The binder covers a largely helical patch on a ParB/Sulfiredoxin domain-containing protein from Cyanobacteriota. Valine, leucine and isoleucine side chains and a histidine ring lie there among acidic and basic residues, with loops bordering the helices. The binder is a nanobody (VHH). All structures and binding outcomes described here come from computational prediction, and none has been measured.

Target sequence: MARPRRSSADMVDSATKAGTAIQKQDRAVEAQAQEEKAKPSSWPLEKILDRSSNTRDIQVEHVEELMESIAVLGLLEPLVTDNRGRLLAGAHRRAAIHLLKDIDTKAYRRHFPNELVPVRIMPFDAEQDPDLALQVEVSENEKRRDYTPSEVKSLAAQLKEAGYVDVKGRPPKSKKALRPALEIIIGKSIRTVRRYLNTETGKSVTDVRLSETELEITALRRLRSELVRWQRSSLEPGVQELTPMDKDVAKLIRRINRKLDSVEG

Starting nanobody: QVQLQESGGGLVQAGGSLRLSCAASGSTLSGNLVGWYRQAPGKLRELVAAILSSGIILYADSVKGRFTISRDNAKNTVYLQMNSLKAEDTAVYYCNAGIKRDDDPDDYWGQGTQVTVSS

Computed backbone of the complex, before any changes:
């Protein structure tokens, strides 16, 4: 859109900031060159080392949400380290992996077999060049992976399979809200997440009541899906007989279908 | 059998400090997840601070910069130093430890200690 207007005070400060900007740009070019040479690898979690107290901005709620998403999805973005395993980017993700190990060891082992964590290894020693390390860290924090709307929908589907719900406001007890989790995973605002999930959230002024209706519809669709899955396993050729339960399940599926048809938009 | 005993709670003026202690018996806290939770009346219990088995320390945003969690392995005790206390910090504070025997951590909770911050 339109550029902001510059004031006279901004012009007087420009010469000093231009010198600083040139030095910063030179370091950014060097950091980009390191990133282009970075190698994907796997690194033992215990050997991925904390580098500094720059983690002062770690938010426990953010770490908890990442841990829960990693338990379902695994680590979607590799950690970034120097050539000695010192962390350059991914502090929240590293803490979340450690938390997962502490509270759900089975999920941890499923996603990180042999305790190996995906990393991108930058080919320099961060202790020998702390200014470059800082610049790489800044570059990595600014350069977020751009997820396509299709990829975000795929992640949302996987989270929904794990019991996340797409609701406005507080989710039902023991459920996690889908959109805040996606906001953290993809590193975009809740507004951007809503846009990627399409027009489902651009609904009428009855959103509060529609939200309650959406929860009921979701529950009915899930119940129907489980009943159909059970029915398919019970009705395989050559091994299945129709029992009273088979007939009751068929009746319930039909009632659910009628209920869903009555609330069609 | 593992037991956690909190101490150090009480009444304090806003801006004051308290140090909570959680002494463990029946198992070591070293190498295990330990943390402090709090519950205000009418609210859900929330995590305040934790030390992971790795040594990583986490703080809730509401207490970051004011509270410090620490562990003394020789005394088998976890501390919560609470500075610059606010009325919003009034709650029952609980110590928690996730102690693993095999792959399944067992949760242990203390009985809680009341912290009341007067304005």
């Amino acid at each position: 859109m339109a550029r902001p207007r510059r004031s006279s005070a901004d012009m007087v400060d420009s010469a000093t900031k231009a010198g600083t900007a040139i030095q910063k740009q030179d370091r950014a070019v060097e950091a980009q060159a390191q990133e282009e040479k970075a190698k994907p690898s796997s690194w033992p979690l215990e050997k991925i080392l904390d580098r500094s107290s720059n983690t002062r901005d770690i938010q426990v709620e953010h770490v908890e949400e990442l841990m829960e998403s990693i338990a379902v999805l695994g680590l979607l973005e590799p950690l970034v380290t120097d050539n000695r395993g010192r962390l350059l980017a991914g502090a929240h993700r590293r803490a979340a992996i450690h938390l997962l190990k502490d509270i759900d060891t089975k999920a941890y082992r499923r996603h990180f077999p042999n305790e190996l964590v995906p990393v991108r290894i930058m080919p320099f020693d961060a202790e020998q060049d702390p200014d470059l390390a800082l610049q790489v860290e800044v570059s990595e924090n600014e350069k977020r992976r751009d997820y396509t709307p299709s990829e975000v929908k795929s992640l949302a589907a996987q989270l929904k399979e794990a019991g996340y719900v797409d609701v406005k406001g507080r989710p039902p007890k023991s459920k996690k809200a889908l959109r805040p989790a996606l906001e953290i995973i993809i590193g975009k605002s809740i507004r951007t997440v809503r846009r990627y999930l399409n027009t489902e959230t651009g609904k009428s002024v009855t959103d509060v009541r529609l939200s309650e209706t959406e929860l009921e519809i979701t529950a009915l669709r899930r119940l129907r899906s489980e009943l159909v899955r059970w029915q398919r396993s019970s009705l395989e050729p050559g091994v299945q007989e129709l029992t009273p339960m088979d007939k009751d399940v068929a009746k319930l599926i039909r009632r659910i279908n009628r209920k869903l048809d009555s609330v069609e938009g | 059998q593992v037991q956690l005993q909190e101490s150090g709670g009480g009444l304090v003026q806003a801006g004051g400090s308290l140090r909570l202690s959680c002494a463990a018996s029946g198992s070591t806290l070293s190498g295990n997840l330990v943390g402090w939770y709090r519950q205000a009346p009418g609210k859900l219990r929330e995590l305040v601070a934790a030390i992971l088995s790795s040594g990583i320390i986490l703080y809730a945003d509401s207490v970051k910069g004011r509270f410090t969690i620490s562990r003394d392995n020789a005394k088998n005790t976890v501390y919560l130093q609470m500075n610059s206390l606010k009325a919003e910090d009034t709650a029952v504070y609980y110590c928690n430890a996730g102690i693993k025997r095999d792959d399944d951590p067992d949760d242990y909770w203390g009985q809680g200690t009341q912290v009341t911050v007067s304005s």

Residues are numbered sequentially along each chain, without an antibody numbering scheme. In the starting model, the binder's CDR2 lays L52 against target H98 and L99, S54 against target H98, I56 against target A95 and H98, and L58 against target V60. Binder S53 hydrogen-bonds to target D102 through both backbone and side chain, and L33 of CDR1 rests on the same aspartate. From CDR3, K100 meets target K101, D102 and T105, while D103 forms a salt bridge with target R109. In the framework, K64 hydrogen-bonds to the backbone of target I58, and D61 lies near the like-charged target E61.

With L52V and S54L in CDR2, predicted binding weakens sharply relative to the starting design. Both original residues lean on target H98, and binder L52 also reaches target L99. The mutant cannot be placed reliably on the target, so its contacts are unknown. Valine may be too short to span the histidine and leucine, or the larger side chain at 54 may crowd the histidine, but the paired edits cannot be separated.

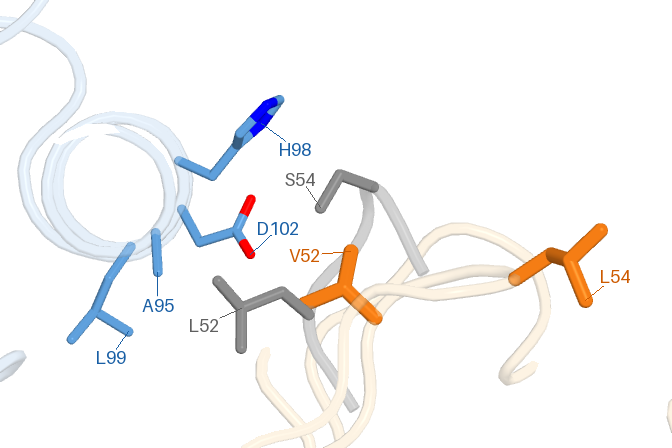
L52V and S54L laid onto the earlier pose near target H98 and L99, with old side chains gray, new ones orange and target residues blue. Each close-up shows one of several predicted models, with close polar atoms joined by dashes; the text counts only contacts that most of the models share.

L33I and L52N may render the binder far less potent at binding the target than the starting design. The original leucines touch target D102 and target H98 and L99, respectively, and no dependable arrangement emerges once they are replaced. Asparagine puts a polar amide where a hydrocarbon met the target leucine, which is a plausible cost, although the branching of isoleucine close to the CDR1 backbone could also contribute.

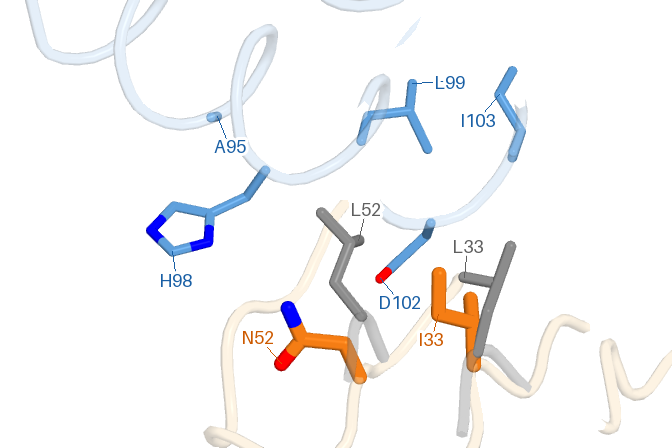
L33I and L52N laid onto the earlier pose, beside target H98, L99, D102 and I103.

Where I56N and L58I are made in CDR2, the binder's predicted affinity falls steeply. Before the edits, binder I56 covers target A95 and H98, and binder L58 sits on target V60. Afterwards the binding mode is uncertain. Asparagine probably makes a poorer partner for the alanine methyl group and histidine ring, and isoleucine, though as hydrophobic as leucine, presents a different shape to the valine.

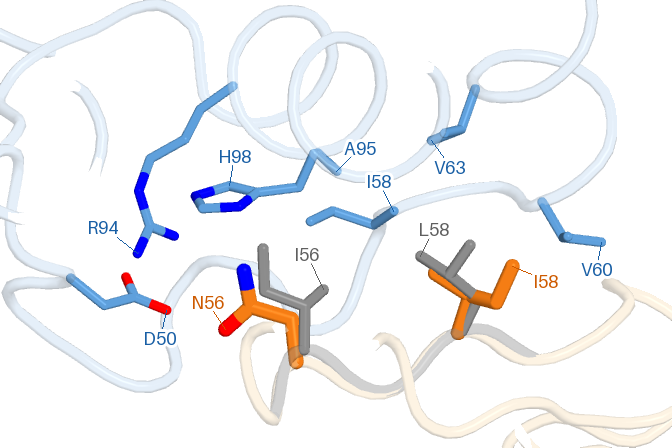
I56N and L58I superimposed on the earlier pose, with target V60, V63, A95 and H98.

With L52R alone, modelled binding weakens greatly. The leucine's contact with target H98 and L99 gives way to a complex too uncertain to interpret. This mutant isolates binder position 52, and it suggests that a long, charged side chain is a poor substitute for a compact nonpolar one against this part of the helix.

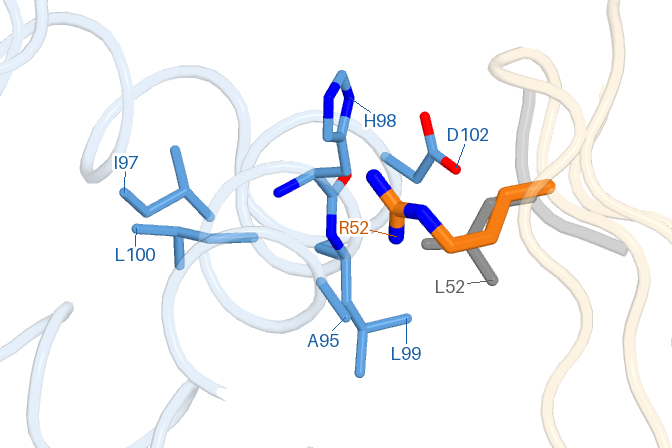
L52R laid onto the earlier pose, among target A95, H98, L99 and D102.

S53Y and L58W may leave the binder much less potent at binding than the starting design. Binder S53 originally offers its hydroxyl to target D102, and binder L58 fits against target V60, whereas the mutant has no well-defined placement. Both edits bring large aromatic rings into CDR2. Crowding at either site, or loss of the serine's hydrogen bond, could account for the result.

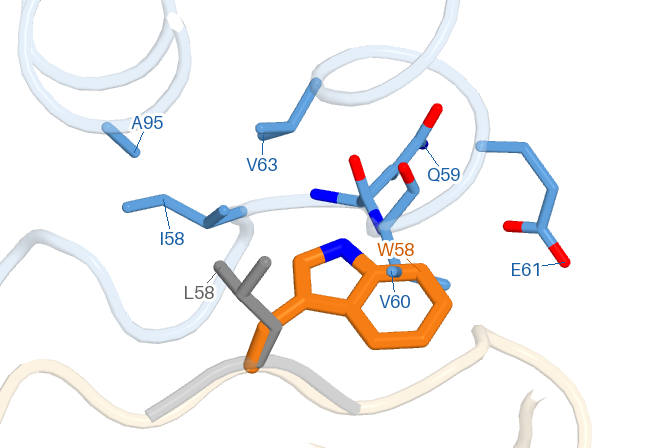
L58W superimposed on the earlier pose, near target I58, V60 and V63.

Where L33I and L52Y are made, computed affinity drops a long way, and the starting design remains the best so far. The contacts of binder L33 with target D102 and of binder L52 with target H98 and L99 have no trustworthy counterpart in the mutant. Tyrosine can stack on histidine, but here it may simply be too large. Any share owed to L33I is unresolved.

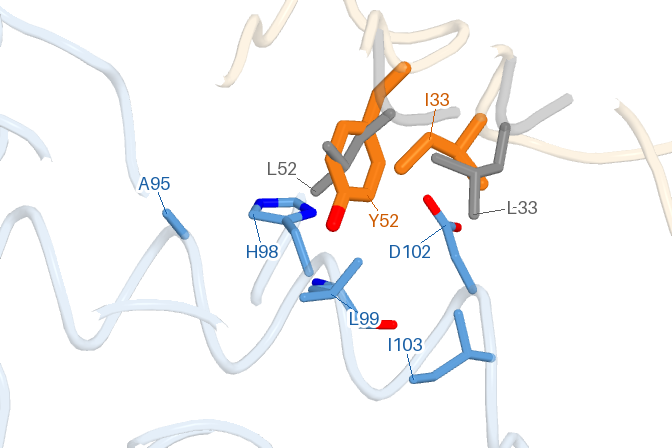
L33I and L52Y laid onto the earlier pose, with target H98, L99, D102 and I103.

With D104N in the binder's CDR3, predicted binding improves. The aspartate only grazes target K106, whereas the asparagine settles against target N257. The edit removes a negative charge from a run of binder aspartates while keeping nearly the same size, which may ease repulsion within the loop and lower the cost of shielding this residue from water. D104N is carried forward.

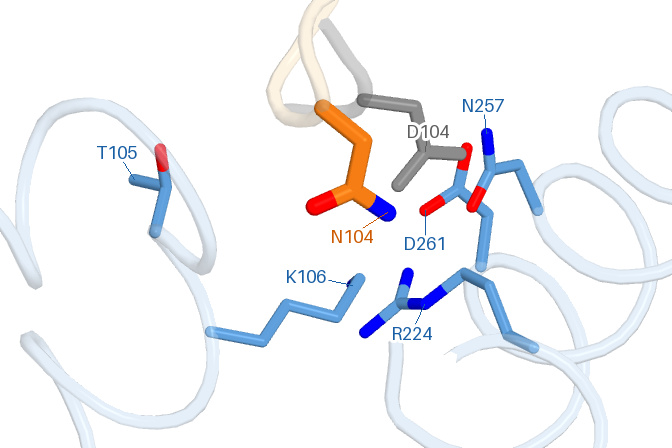
D104N with the old binder laid onto the new pose, near target K106, N257 and D261.

L33K and L58I may make the binder far less potent at binding than the best design so far. In that design, binder L33 touches target D102, and binder L58 touches target V60 and V63. A lysine might be expected to pair with the aspartate, but the mutant yields no reliable complex in which to look for such a bridge. L58I has now appeared in two heavy predicted losses, each time with another edit, so its role remains a suspicion.

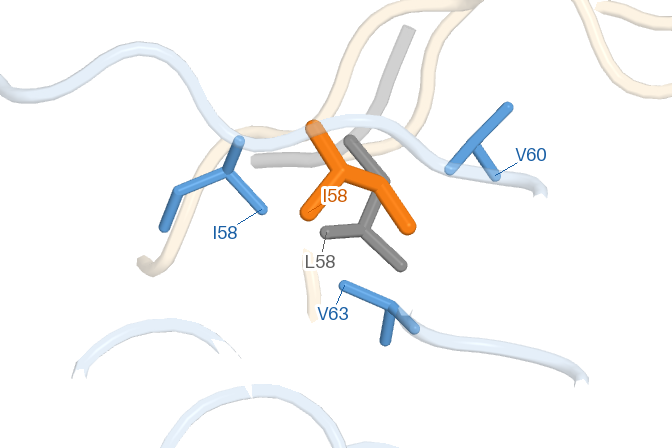
L58I beside target I58, V60 and V63.

Where N32H in CDR1 and P105V in CDR3 are made, predicted affinity climbs. Binder position 32 has no persistent target contact as either residue. Binder P105 only brushes target D102 and I103, while valine packs against both, plausibly because its branched hydrocarbon suits the isoleucine and its backbone is less constrained. Elsewhere, binder I56 leaves target A95, and binder D103 loses a backbone hydrogen bond to target T105. The contacts point toward the valine, but neither edit is tested alone, and both are kept.

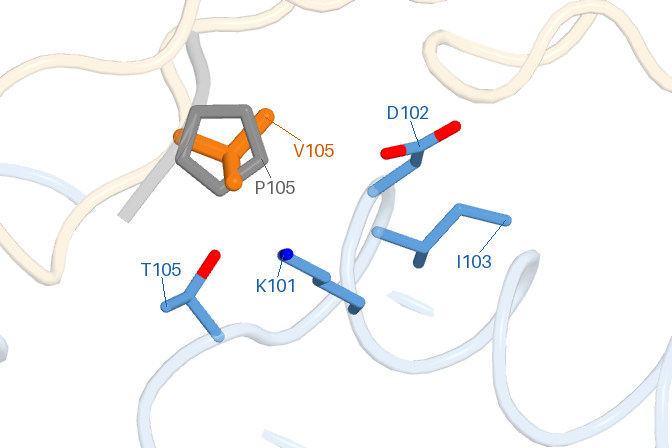
P105V beside target K101, D102, I103 and T105.

With L33A in CDR1, computed binding holds about steady. Leucine at this stage reaches target D102 and I103, while alanine keeps only the aspartate contact and the binder shifts on the target. The leucine's extra bulk therefore seems dispensable. The best design so far is unchanged and retains L33.

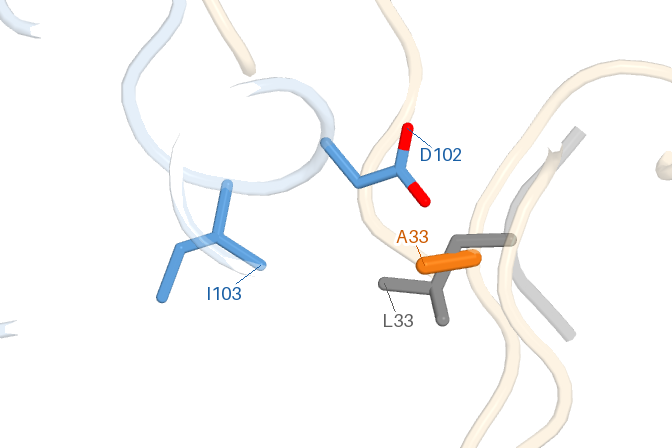
L33A next to target D102 and I103.

L33A together with D106T in CDR3 may render the binder more potent at binding than the best design so far. Alanine again keeps target D102 and gives up target I103, and binder position 106 makes no lasting contact before or after. Binder D103, however, gains packing against target T105 and R109. Since L33A alone changes little, the gain appears to depend on D106T, at least alongside the alanine. Removing another charge may help CDR3 settle, an indirect effect that the contacts do not establish. Both edits are carried forward.

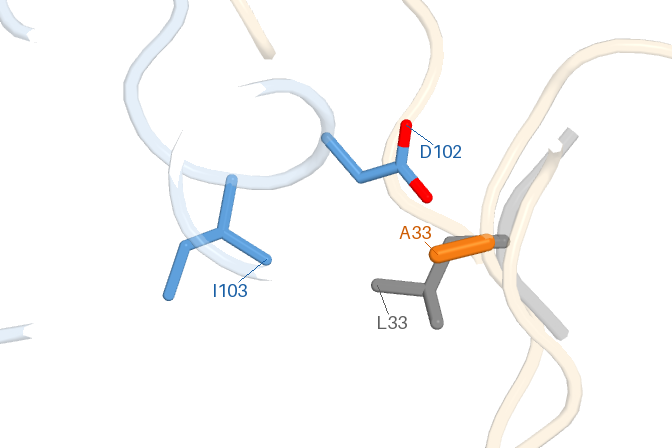
L33A shown with target D102 and I103.

Where L58V and D103L are made, expected affinity slips far below that of the best design so far. Binder D103 lies against target T105, K106 and R109 and forms the salt bridge with the arginine, while binder L58 covers target V60. The mutant finds no convincing position. Leucine cannot replace a carboxylate beside these basic residues, and valine at 58 may fall short of its partner, so either edit could be costly.

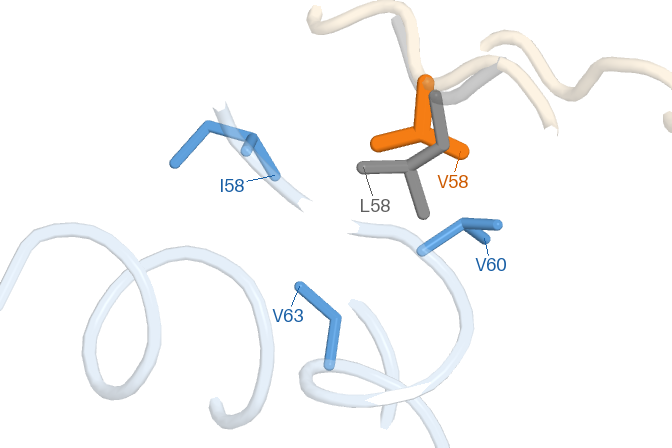
L58V laid onto the earlier pose, near target I58, V60 and V63.

With D103Q and V105W in CDR3, predicted binding weakens severely. The edits replace the binder's charged partner for target R109 and its valine on target D102 and I103, and the new contacts cannot be assigned with confidence. Glutamine can hydrogen-bond but cannot form a salt bridge, and tryptophan may overfill the space that valine occupies.

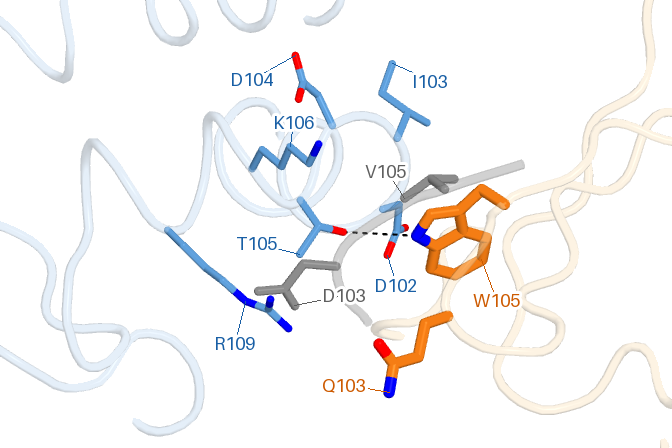
D103Q and V105W with target D102, I103, T105, K106 and R109.

S53I in CDR2 may render the binder far less potent at binding than the best design so far. Isoleucine keeps the backbone hydrogen bond to target D102, but mere packing replaces the bond made by the serine hydroxyl. The binder moves, separating framework L44 from target K173, framework K64 from the backbone of target I58, and binder D103 from target T105. This single edit suggests that the target carboxylate needs a small hydrogen-bond donor here, and that disturbing the pairing affects distant contacts.

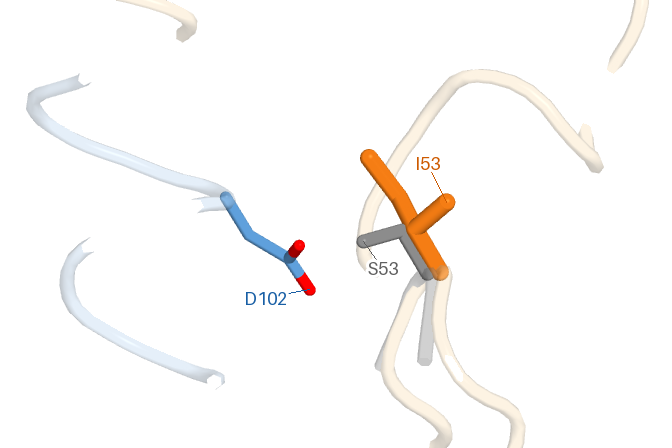
S53I with the old binder laid onto the new pose, beside target D102.

Where I56L and D103S are made, modelled affinity declines greatly. Leucine at binder position 56 keeps target H98 and adds target A95, but serine at 103 has no stable hold on target T105, K106 or R109. In the shifted complex, binder R101 packs against target I103 and forms a backbone-to-backbone hydrogen bond with it, while binder D102 approaches the like-charged target D104. Binder L44 loses target K173, and binder V105 loses target I103. The missing salt bridge is a likely cause, although I56L cannot be excluded.

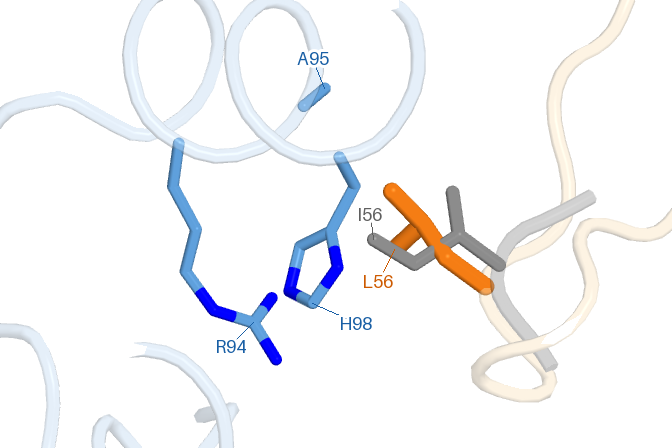
I56L beside target R94, A95 and H98.

The best design overall carries N32H, L33A, D104N, P105V and D106T. It is predicted to bind far better than the starting nanobody, and its interface is modelled with confidence.

Final nanobody: QVQLQESGGGLVQAGGSLRLSCAASGSTLSGHAVGWYRQAPGKLRELVAAILSSGIILYADSVKGRFTISRDNAKNTVYLQMNSLKAEDTAVYYCNAGIKRDDNVTDYWGQGTQVTVSS

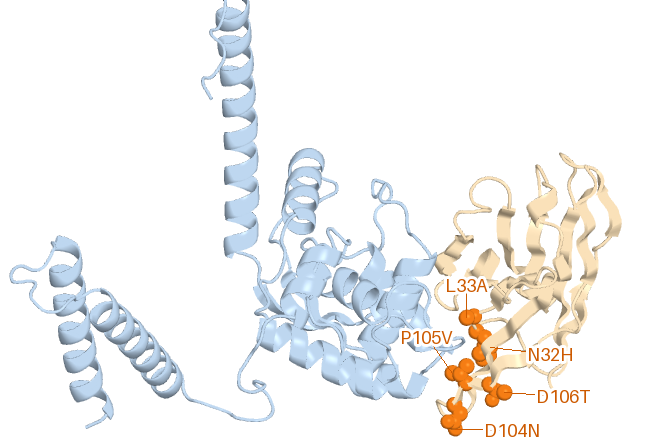
The whole final complex, with the target pale blue, the binder pale orange and side chains that differ from the start as orange spheres.

The predictions favor a binder that preserves the starting CDR2: leucine at 52 against target H98 and L99, and serine at 53 hydrogen-bonded to target D102. Single edits support both choices. Binder S54 and I56 on target H98, and binder L58 on target V60, also appear worth keeping, though the evidence comes only from paired edits. The framework adds L47 on target V60, L44 on target K173 and K64 at the backbone of target I58.

In CDR3, the predictions favor aspartate at 103 facing target R109, a neutral amide at 104, which hydrogen-bonds to target K106 in the final model, and a modest hydrophobic residue at 105 on target D102 and I103. Alanine suffices at binder position 33, accompanied by threonine at 106, which has no steady contact of its own. They disfavor arginine at binder position 52 and isoleucine at 53 and, less directly, other changes of size or polarity in CDR2, large aromatic rings at 52, 53, 58 or 105, and loss of the negative charge at 103.